# Minibinder edits against a ribosome hibernation promoting factor

The target is ribosome hibernation promoting factor from Verrucomicrobiota, possibly a single domain of it.

Target sequence: MSENNTPAVSEYPITVTARHMELTDSIRDYAEKKVRRMPYGYPRITEVKVIVDTQPHGHIAEVIVVAADNVVIEADTETADLYEAIDLTMSKIERQMRKEKTRMLKQHGHG

Starting minibinder sequence: SDVEEVREAMRDSREDEYRARRRMRRLRRRMRRKARRGEIDEEEFEEFERYYVRYAMADSEEERRRILVLIYLLLVRMQRQ

Backbone model:
């Protein structure tokens, strides 16, 4: 699927990076899978960056979603478990994407 | 102030990029609120958003700090208007 040159709606790049820790294939694959599970739709996503980080107090997952019309949606979560941090951060992102869709549909009547 | 928050993010970016990014997220929320209220010019807000995207997606610490300077200068200009 991913190696086909025919563009699909929402075939956006996902970059996963790590700070103060090793980025394993397991972490990268998990993060990418969670991002790809986001529903396609408005706003149109053009790029996603995931940053995972280990701090003395826990693990941080930070997600930045860039969408059309300079829309940026971002969230972060710190927990004791990195995979939980990724999950919670993605939940925040999805909630914010729903809010952004509603806001834009209500804004000044271009609709 | 918004200018002071960027200056603090620039200081934080040397030692704690996570804290710097959290400050910039807070600033962006404030800027979006001001734009919705008509408190800043639409074209200037769009310019801020373009710089913010570049900052959020930058690949290196040096690039992020450079973009923070650009955001700082934009905010100073906006404040003087």
């Amino acid at each position: 699927m991913s190696e086909n040159n025919t563009p699909a709606v929402s075939e956006y790049p996902i970059t996963v990076t790590a700070r103060h820790m090793e980025l394993t294939d397991s972490i990268r694959d998990y993060a990418e899978k969670k991002v790809r599970r986001m529903p396609y739709g408005y706003p149109r996503i053009t790029e996603v960056k995931v940053i995972v980080d280990t701090q003395p107090h826990g693990h941080i997952a930070e997600v930045i979603v860039v969408a059309a019309d300079n829309v940026v949606i971002e969230a972060d979560t710190e927990t004791a478990d990195l995979y939980e941090a990724i999950d919670l951060t993605m939940s925040k992102i999805e909630r914010q994407m729903r809010k952004e869709k509603t806001r834009m549909l209500k804004q000044h009547g271009h609709g | 102030s918004d200018v002071e928050e960027v200056r603090e993010a620039m200081r934080d970016s040397r030692e704690d990029e996570y804290r710097a990014r959290r400050r910039m997220r807070r600033l962006r929320r404030r800027m979006r609120r001001k734009a919705r209220r008509g408190e800043i010019d639409e074209e200037e807000f769009e310019e801020f958003e373009r710089y913010y995207v570049r900052y959020a997606m930058a690949d290196s610490e040096e690039e992020r700090r450079r973009i923070l300077v650009l955001i700082y200068l934009l905010l100073v200009r906006m404040q003087r208007q």

All structures and binding effects described here come from computer prediction, not from laboratory measurement.

## 1. Variant E61->I

E61->I, in the binder's fourth helix, leaves predicted binding about the same. The glutamate forms a salt bridge with target R19, whereas the uncharged isoleucine makes no lasting contact with the target. The bridge therefore seems dispensable, and the starting design remains the current lead.

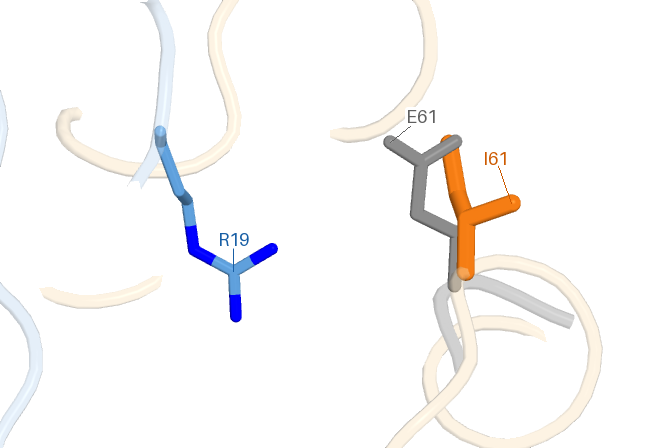
E61->I beside target R19, with the old side chain in gray, the new one in orange and target residues in blue. These views use one predicted model apiece and draw its polar contacts as dashes; the text follows the consensus of the predictions, so the two can differ.

## 2. Variant Y52->R, A58->H, R64->F

The combination of Y52->R, A58->H and R64->F is predicted to bind far worse. In the current lead, Y52 in the third helix rests against target E74 and hydrogen bonds to it. The backbone of loop residue A58 hydrogen bonds to target K49, and R64 in the fourth helix lies near the positive charges of target R19 and K49.

The variant has no reliable placement on the target, so its new contacts cannot be read and no single edit can be blamed. All three are dropped.

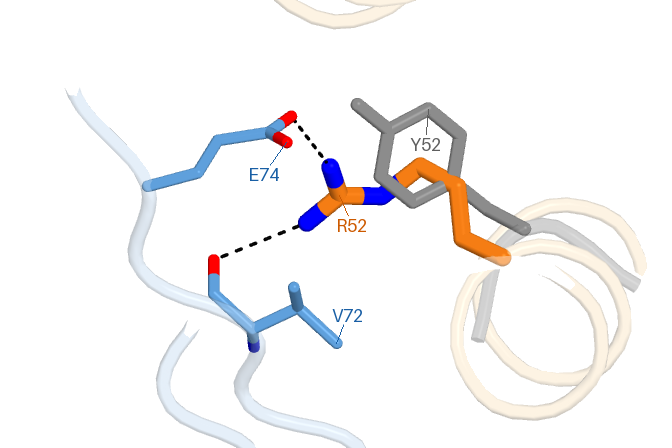
Y52->R with target V72 and E74.

## 3. Variant R22->K, R28->I, E49->D

Predicted affinity decreases sharply with R22->K, R28->I and E49->D together. Both arginines lie in the binder's second helix, where R22 pairs with target D76, and R28 leans on target V72 and hydrogen bonds to its backbone. Binder E49, in the third helix, only grazes target N70.

Isoleucine has no side-chain donor to replace the hydrogen bond of R28, but with three edits and an uncertain bound structure, the cause stays open. None is kept.

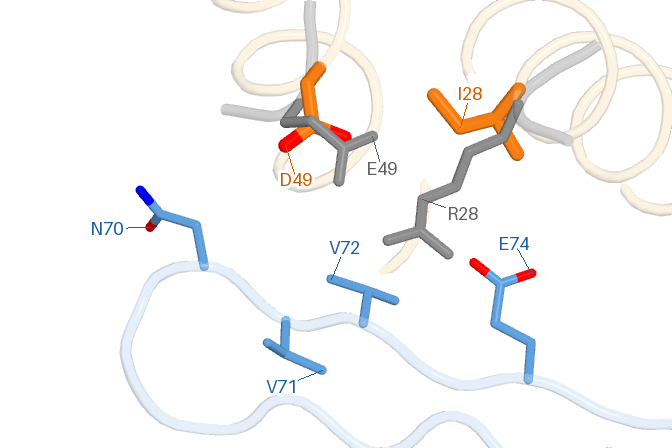
R28->I and E49->D with target N70, V71, V72 and E74.

## 4. Variant Y52->K

Y52->K is predicted to bind more weakly than the current lead. The tyrosine's hydrogen bond and close fit with target E74 give way to a contact between the lysine and target V72. Binder M57 also loses its contact with target I64.

A positive charge might seem a natural partner for E74, yet no salt bridge appears. The position probably benefits from a rigid ring that holds a hydroxyl in place, which would also fit the result of variant 2. Y52 stays.

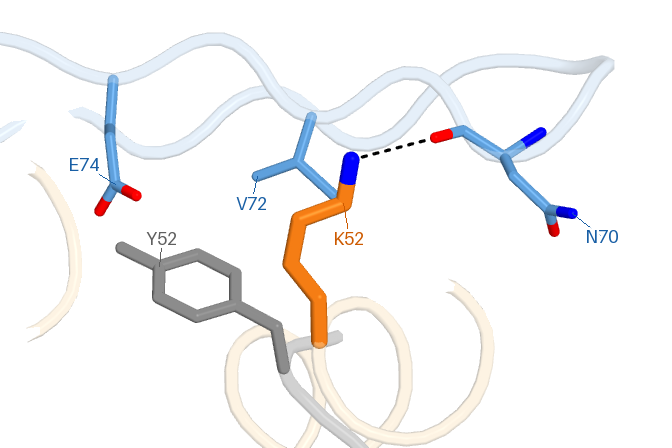
Y52->K with target N70, V72 and E74.

## 5. Variant R21->L, R32->D, R50->Y

R21->L, R32->D and R50->Y together underperform in silico by a wide margin. In the current lead, two salt bridges run from the second helix, R21 to target E62 and R32 to target E100, although R32 also sits near the positive target R103. R50, in the third helix, just brushes target N70.

Neither leucine nor aspartate can pair with a glutamate, which may explain the loss. The complex is too uncertain to confirm this or to separate the edits, and the current lead is unchanged.

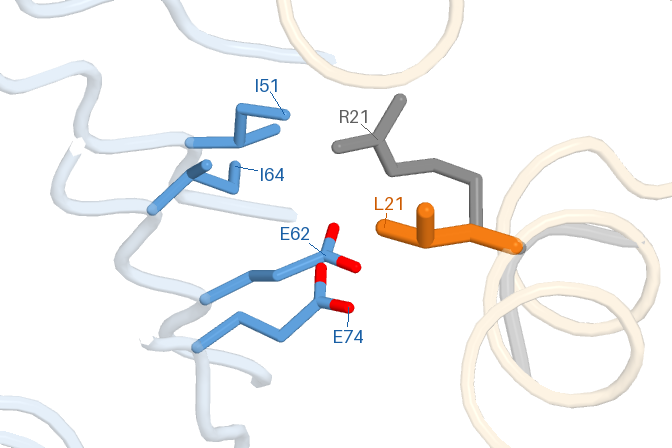
R21->L, with the variant overlaid on the earlier design's pose, near target I51, E62, I64 and E74.

## 6. Variant R25->K

R25->K makes little difference to predicted affinity. From the second helix, the arginine forms salt bridges with an acidic patch made of target E62, E74 and D76. Lysine keeps the bridge to D76 and lies against E74, while binder R28 picks up a bridge to E74.

Retaining the positive charge, perhaps with help from this neighbor, appears to be enough. The edit is not adopted.

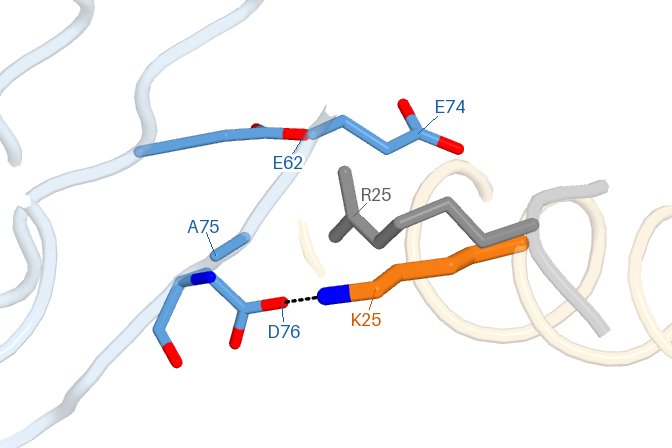
R25->K with target E62, E74, A75 and D76.

## 7. Variant R28->H

R28->H is predicted to bind far better. Histidine keeps the arginine's contact with target V72 but exchanges the hydrogen bond to that residue's backbone for one to target E74. Along the same helix, binder Y18 now reaches target E62 and R22 settles against target D76. Binder R32 is no longer near the like charge of target R103, though R21 comes close to that of target R19.

A compact ring that can both cover V72 and donate a hydrogen bond may let the whole helix seat better. This variant becomes the current lead, and later variants carry H28.

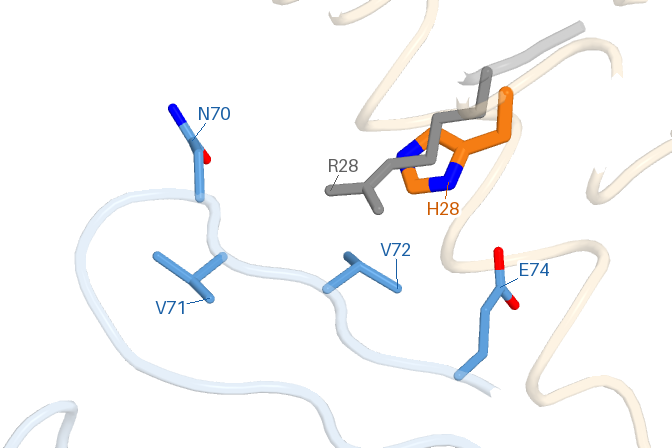
R28->H with target N70, V71, V72 and E74.

## 8. Variant E46->S

With E46->S, in the third helix, predicted binding is essentially unchanged. The glutamate only skims target N70, and the shorter serine has no consistent partner. Binder R22 loses its contact with target D76 and binder D59 its salt bridge to target K49, at no evident cost. Position 46 looks peripheral, and the edit is set aside.

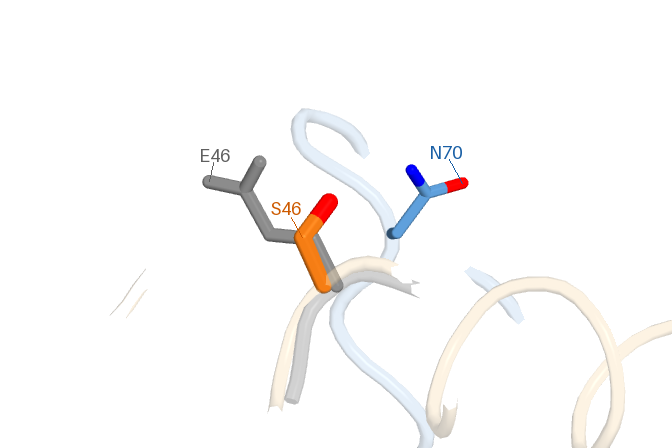
E46->S beside target N70.

## 9. Variant D59->L

D59->L, in the loop after the third helix, performs on a par with the current lead in silico. The aspartate's salt bridge to target K49 disappears, and leucine makes only glancing contact with target T15, T17 and K49.

The backbone hydrogen bond to K49 shifts from binder M57 to A56, binder V53 meets target V66, and binder R22 bridges to target D76. These adjustments may offset the lost charge pair. D59 is retained.

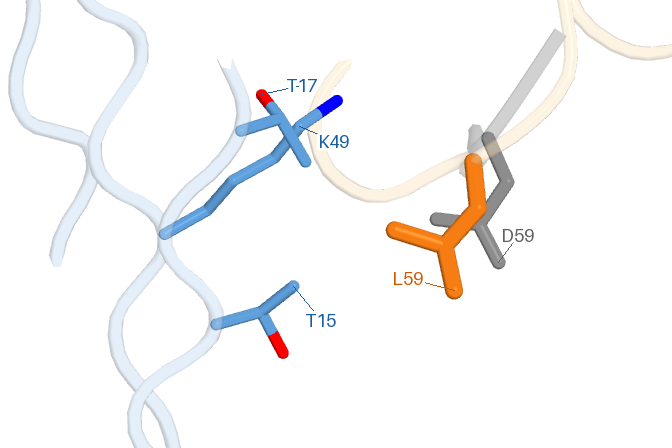
D59->L with target T15, T17 and K49.

## 10. Variant E17->T

Predicted affinity holds steady with E17->T, in the second helix. The glutamate forms a salt bridge with target R19, and threonine instead hydrogen bonds to that arginine and nestles against it.

Binder D59 and E61 lose their bridges to target K49 and R19, and M57 loses its backbone bond to K49. In exchange, M57 touches target V48 and R22 pairs with target D76. Charge pairing with this basic patch again seems negotiable, and the current lead stands.

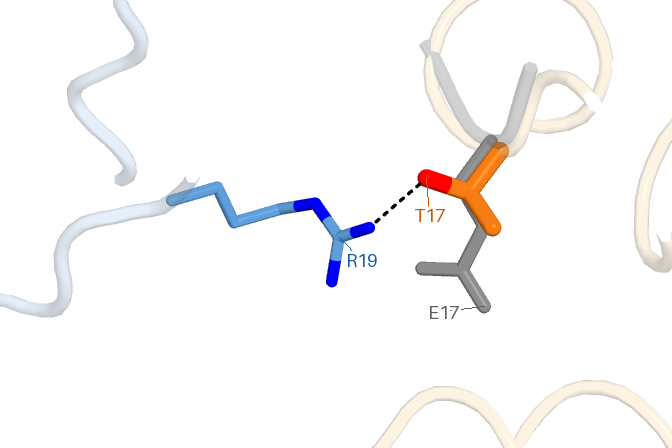
E17->T beside target R19.

## 11. Variant R25->E

R25->E is predicted to impair binding severely. In the current lead, the arginine bridges to target E62 and D76 and lies against E74. The variant yields no dependable bound structure, but repulsion is the likely cause, since the edit puts a carboxylate where the target's own carboxylates cluster. That fits the tolerance of lysine in variant 6. R25 stays.

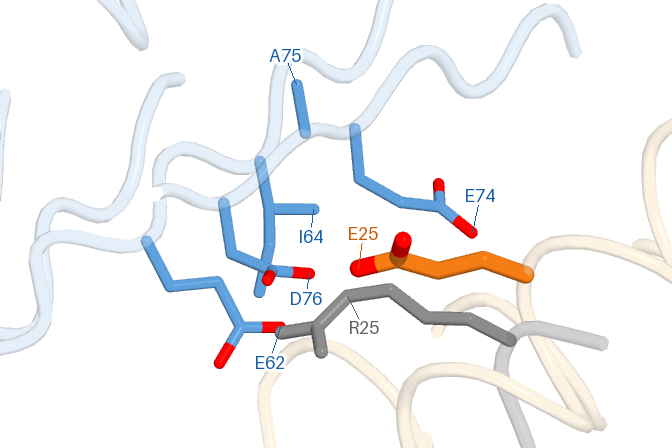
R25->E with target E62, I64, E74, A75 and D76.

## 12. Variant R32->I

R32->I is predicted to bind about as well as the current lead. At this stage the arginine hydrogen bonds to the backbone of target V72, and isoleucine has no stable contact with the target. The bridge from binder E61 to target R19 also goes. Neither interaction appears essential, but the edit brings no gain and is not carried forward.

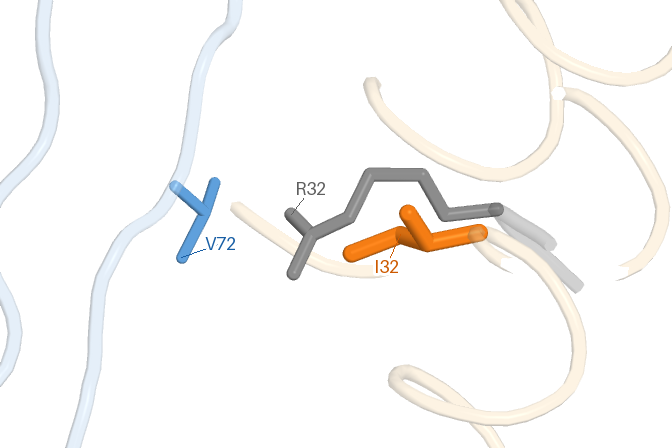
R32->I beside target V72.

## 13. Variant R22->Y

The R22->Y variant is predicted to bind far more weakly. The arginine rests against target D76, while tyrosine finds no lasting partner. The loss is larger than that contact alone explains, since the contact also vanishes harmlessly in variant 8. The arginine's positive charge near the acidic patch may matter even without direct contact, or the bulky ring may fit poorly. R22 is kept.

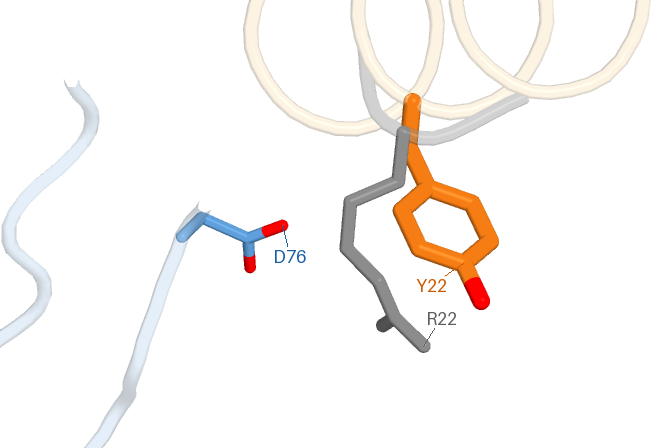
R22->Y beside target D76.

## 14. Variant R21->L

R21->L on its own causes a large decrease in predicted affinity. The arginine forms a salt bridge with target E62 and lies along target I51, despite the nearby positive charge of target R19. With leucine, the binder cannot be positioned with any certainty.

Leucine could in principle suit I51 and relieve the repulsion, so the result suggests that pairing with E62 matters more. This edit may also have contributed to the loss in variant 5. The current lead keeps R21.

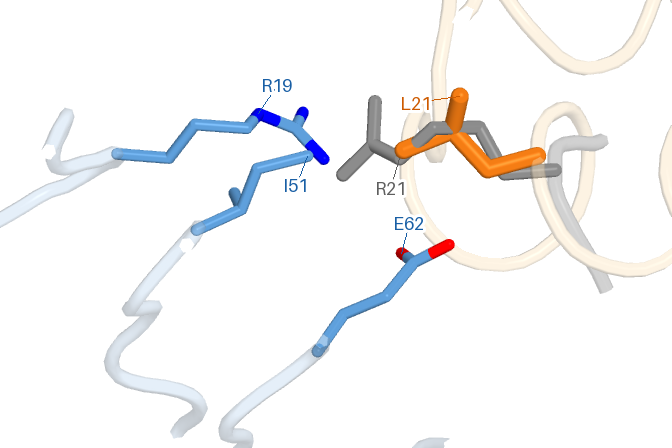
R21->L with target R19, I51 and E62.

## 15. Variant R25->Y

R25->Y is predicted to bind much worse, and is discarded. It removes the arginine's salt bridges to target E62 and D76, and the resulting complex is too poorly defined to show where the ring goes. Tyrosine carries no negative charge, so repulsion is evidently not needed for a large loss. Together with the lysine and glutamate variants, this points to a need for positive charge at position 25.

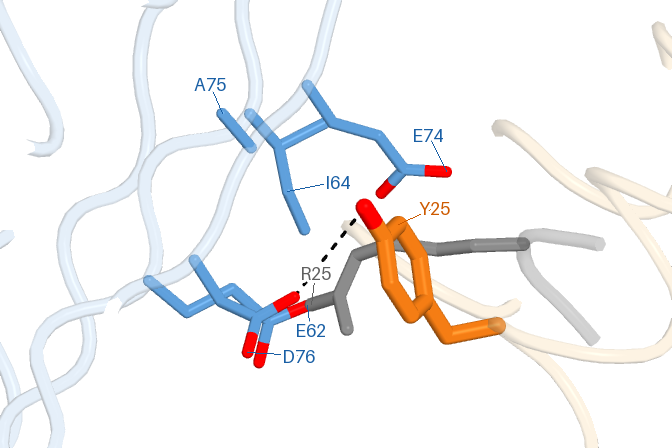
R25->Y with target E62, I64, E74, A75 and D76.

## 16. Variant E46->D

E46->D has no appreciable effect on predicted binding. Aspartate turns the glutamate's marginal contact with target N70 into a hydrogen bond, and binder R22 gains a salt bridge to target D76. A hydrogen bond at the rim probably competes with water and adds little. The current lead stays as it is.

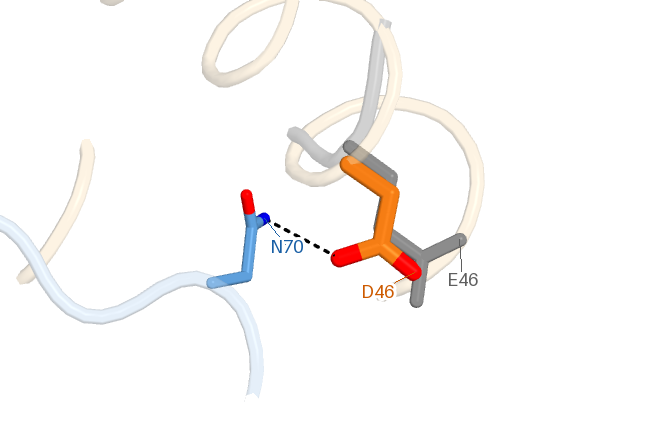
E46->D beside target N70.

## 17. Variant Y18->T, R25->H, R36->K

Y18->T, R25->H and R36->K, all in the second helix, greatly underperform the current lead in silico. Y18 covers target I60, E62 and D76 and hydrogen bonds to D76, whereas the small threonine only hydrogen bonds to target D53. Histidine at 25 touches target E62 and E74 and hydrogen bonds to E62, but the arginine's salt bridges are gone. Lysine at 36 loses the bridge to target E100 while staying near the positive target R103. Binder Y52 also loses its hydrogen bond to target E74.

A mostly neutral histidine fits the pattern of losses at position 25, but any of the edits could contribute. None is kept.

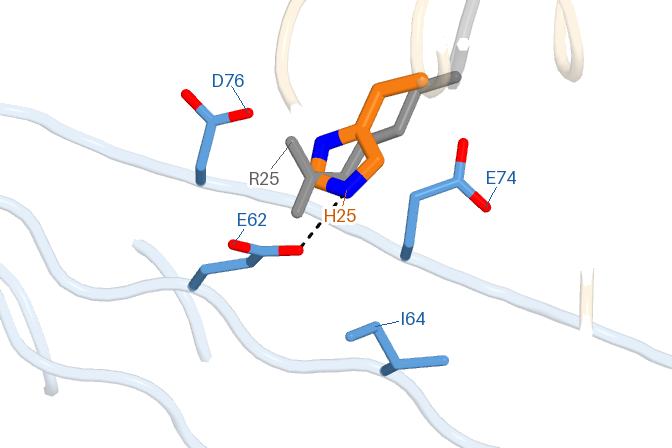
R25->H with target E62, I64, E74 and D76.

## 18. Variant E49->V

E49->V, in the binder's third helix, is predicted to improve binding. The glutamate makes only faint contact with target N70 and V72, while valine sits firmly against N70. Nearby, binder V53 gains contact with target V66, although R22 no longer rests against target D76.

Replacing an unpaired charge with a compact nonpolar group probably helps the helix close onto this largely uncharged surface. The variant becomes the current lead, carrying H28 and V49.

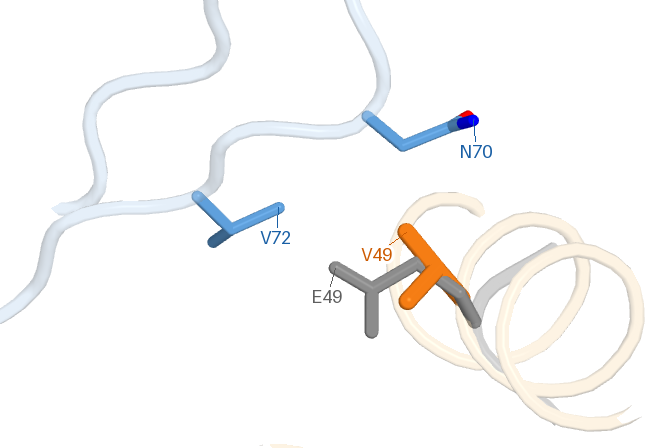
E49->V with target N70 and V72.

## 19. Variant Y18->F, E46->S, A56->L

Predicted affinity increases with Y18->F, E46->S and A56->L together. Phenylalanine gives up the tyrosine's contact and hydrogen bond with target D76 and lies across target D53, I60 and E62. Serine, like the glutamate, only grazes target N70. In the third helix, alanine hardly reaches target K49 and I64, whereas leucine fits against I64.

Binder R21, R25 and Y52 gain close contacts with target E62, A75 and V72, respectively. R21 leaves target I51, and H28 and R32 lose their hydrogen bonds, so H28's bond to target E74 seems dispensable here.

Better nonpolar packing is a plausible explanation. E46->S alone was neutral on an earlier lead, but the credit cannot be assigned to any one edit. All three are kept.

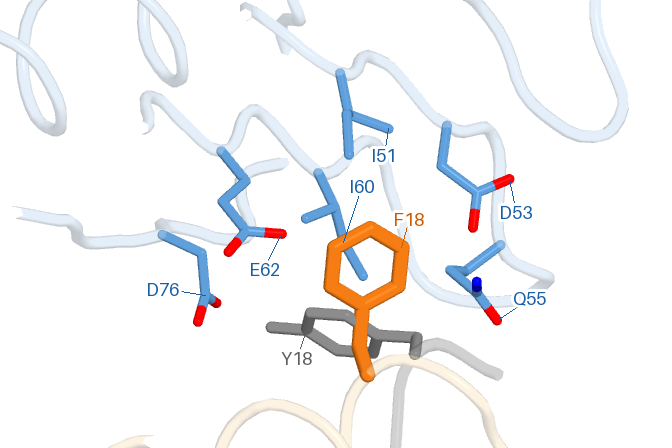
Y18->F with target I51, D53, Q55, I60, E62 and D76.

## What the predictions favor

The best design overall is variant 19, which carries Y18->F, R28->H, E46->S, E49->V and A56->L. It is predicted to bind far better than the starting design, with a confidently modelled interface.

Final sequence: SDVEEVREAMRDSREDEFRARRRMRRLHRRMRRKARRGEIDEEEFSEFVRYYVRYLMADSEEERRRILVLIYLLLVRMQRQ

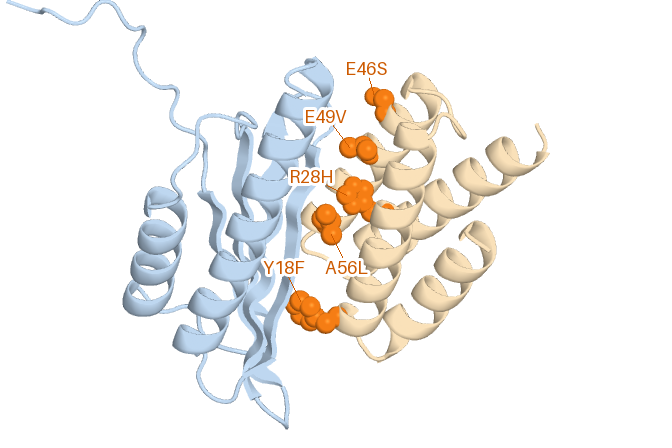
The final complex, with the target in pale blue, the binder in pale orange and side chains that differ from the start as orange spheres.

The predictions favor positive charge on the second helix, facing target E62, E74 and D76. Arginine suits binder positions 21, 22 and 25, and lysine is tolerated at 25. Histidine at 28, against target V72, gives the one large predicted gain.

Around this charged center, the models favor rings and nonpolar side chains. An aromatic residue at binder position 18 covers target I60, and binder Y52 meets target V72 and E74. Binder V49, V53, L56 and M57 line the surface formed by target N70, V66 and I64, although 53 and 57 were never varied and L56 arrived with other edits.

Binder positions 17, 32, 46, 59 and 61 tolerate the single edits tried, so their polar contacts appear secondary. The predictions argue against lysine in place of Y52 and, most strongly, against uncharged residues at 21, 22 or 25 or an acidic one at 25.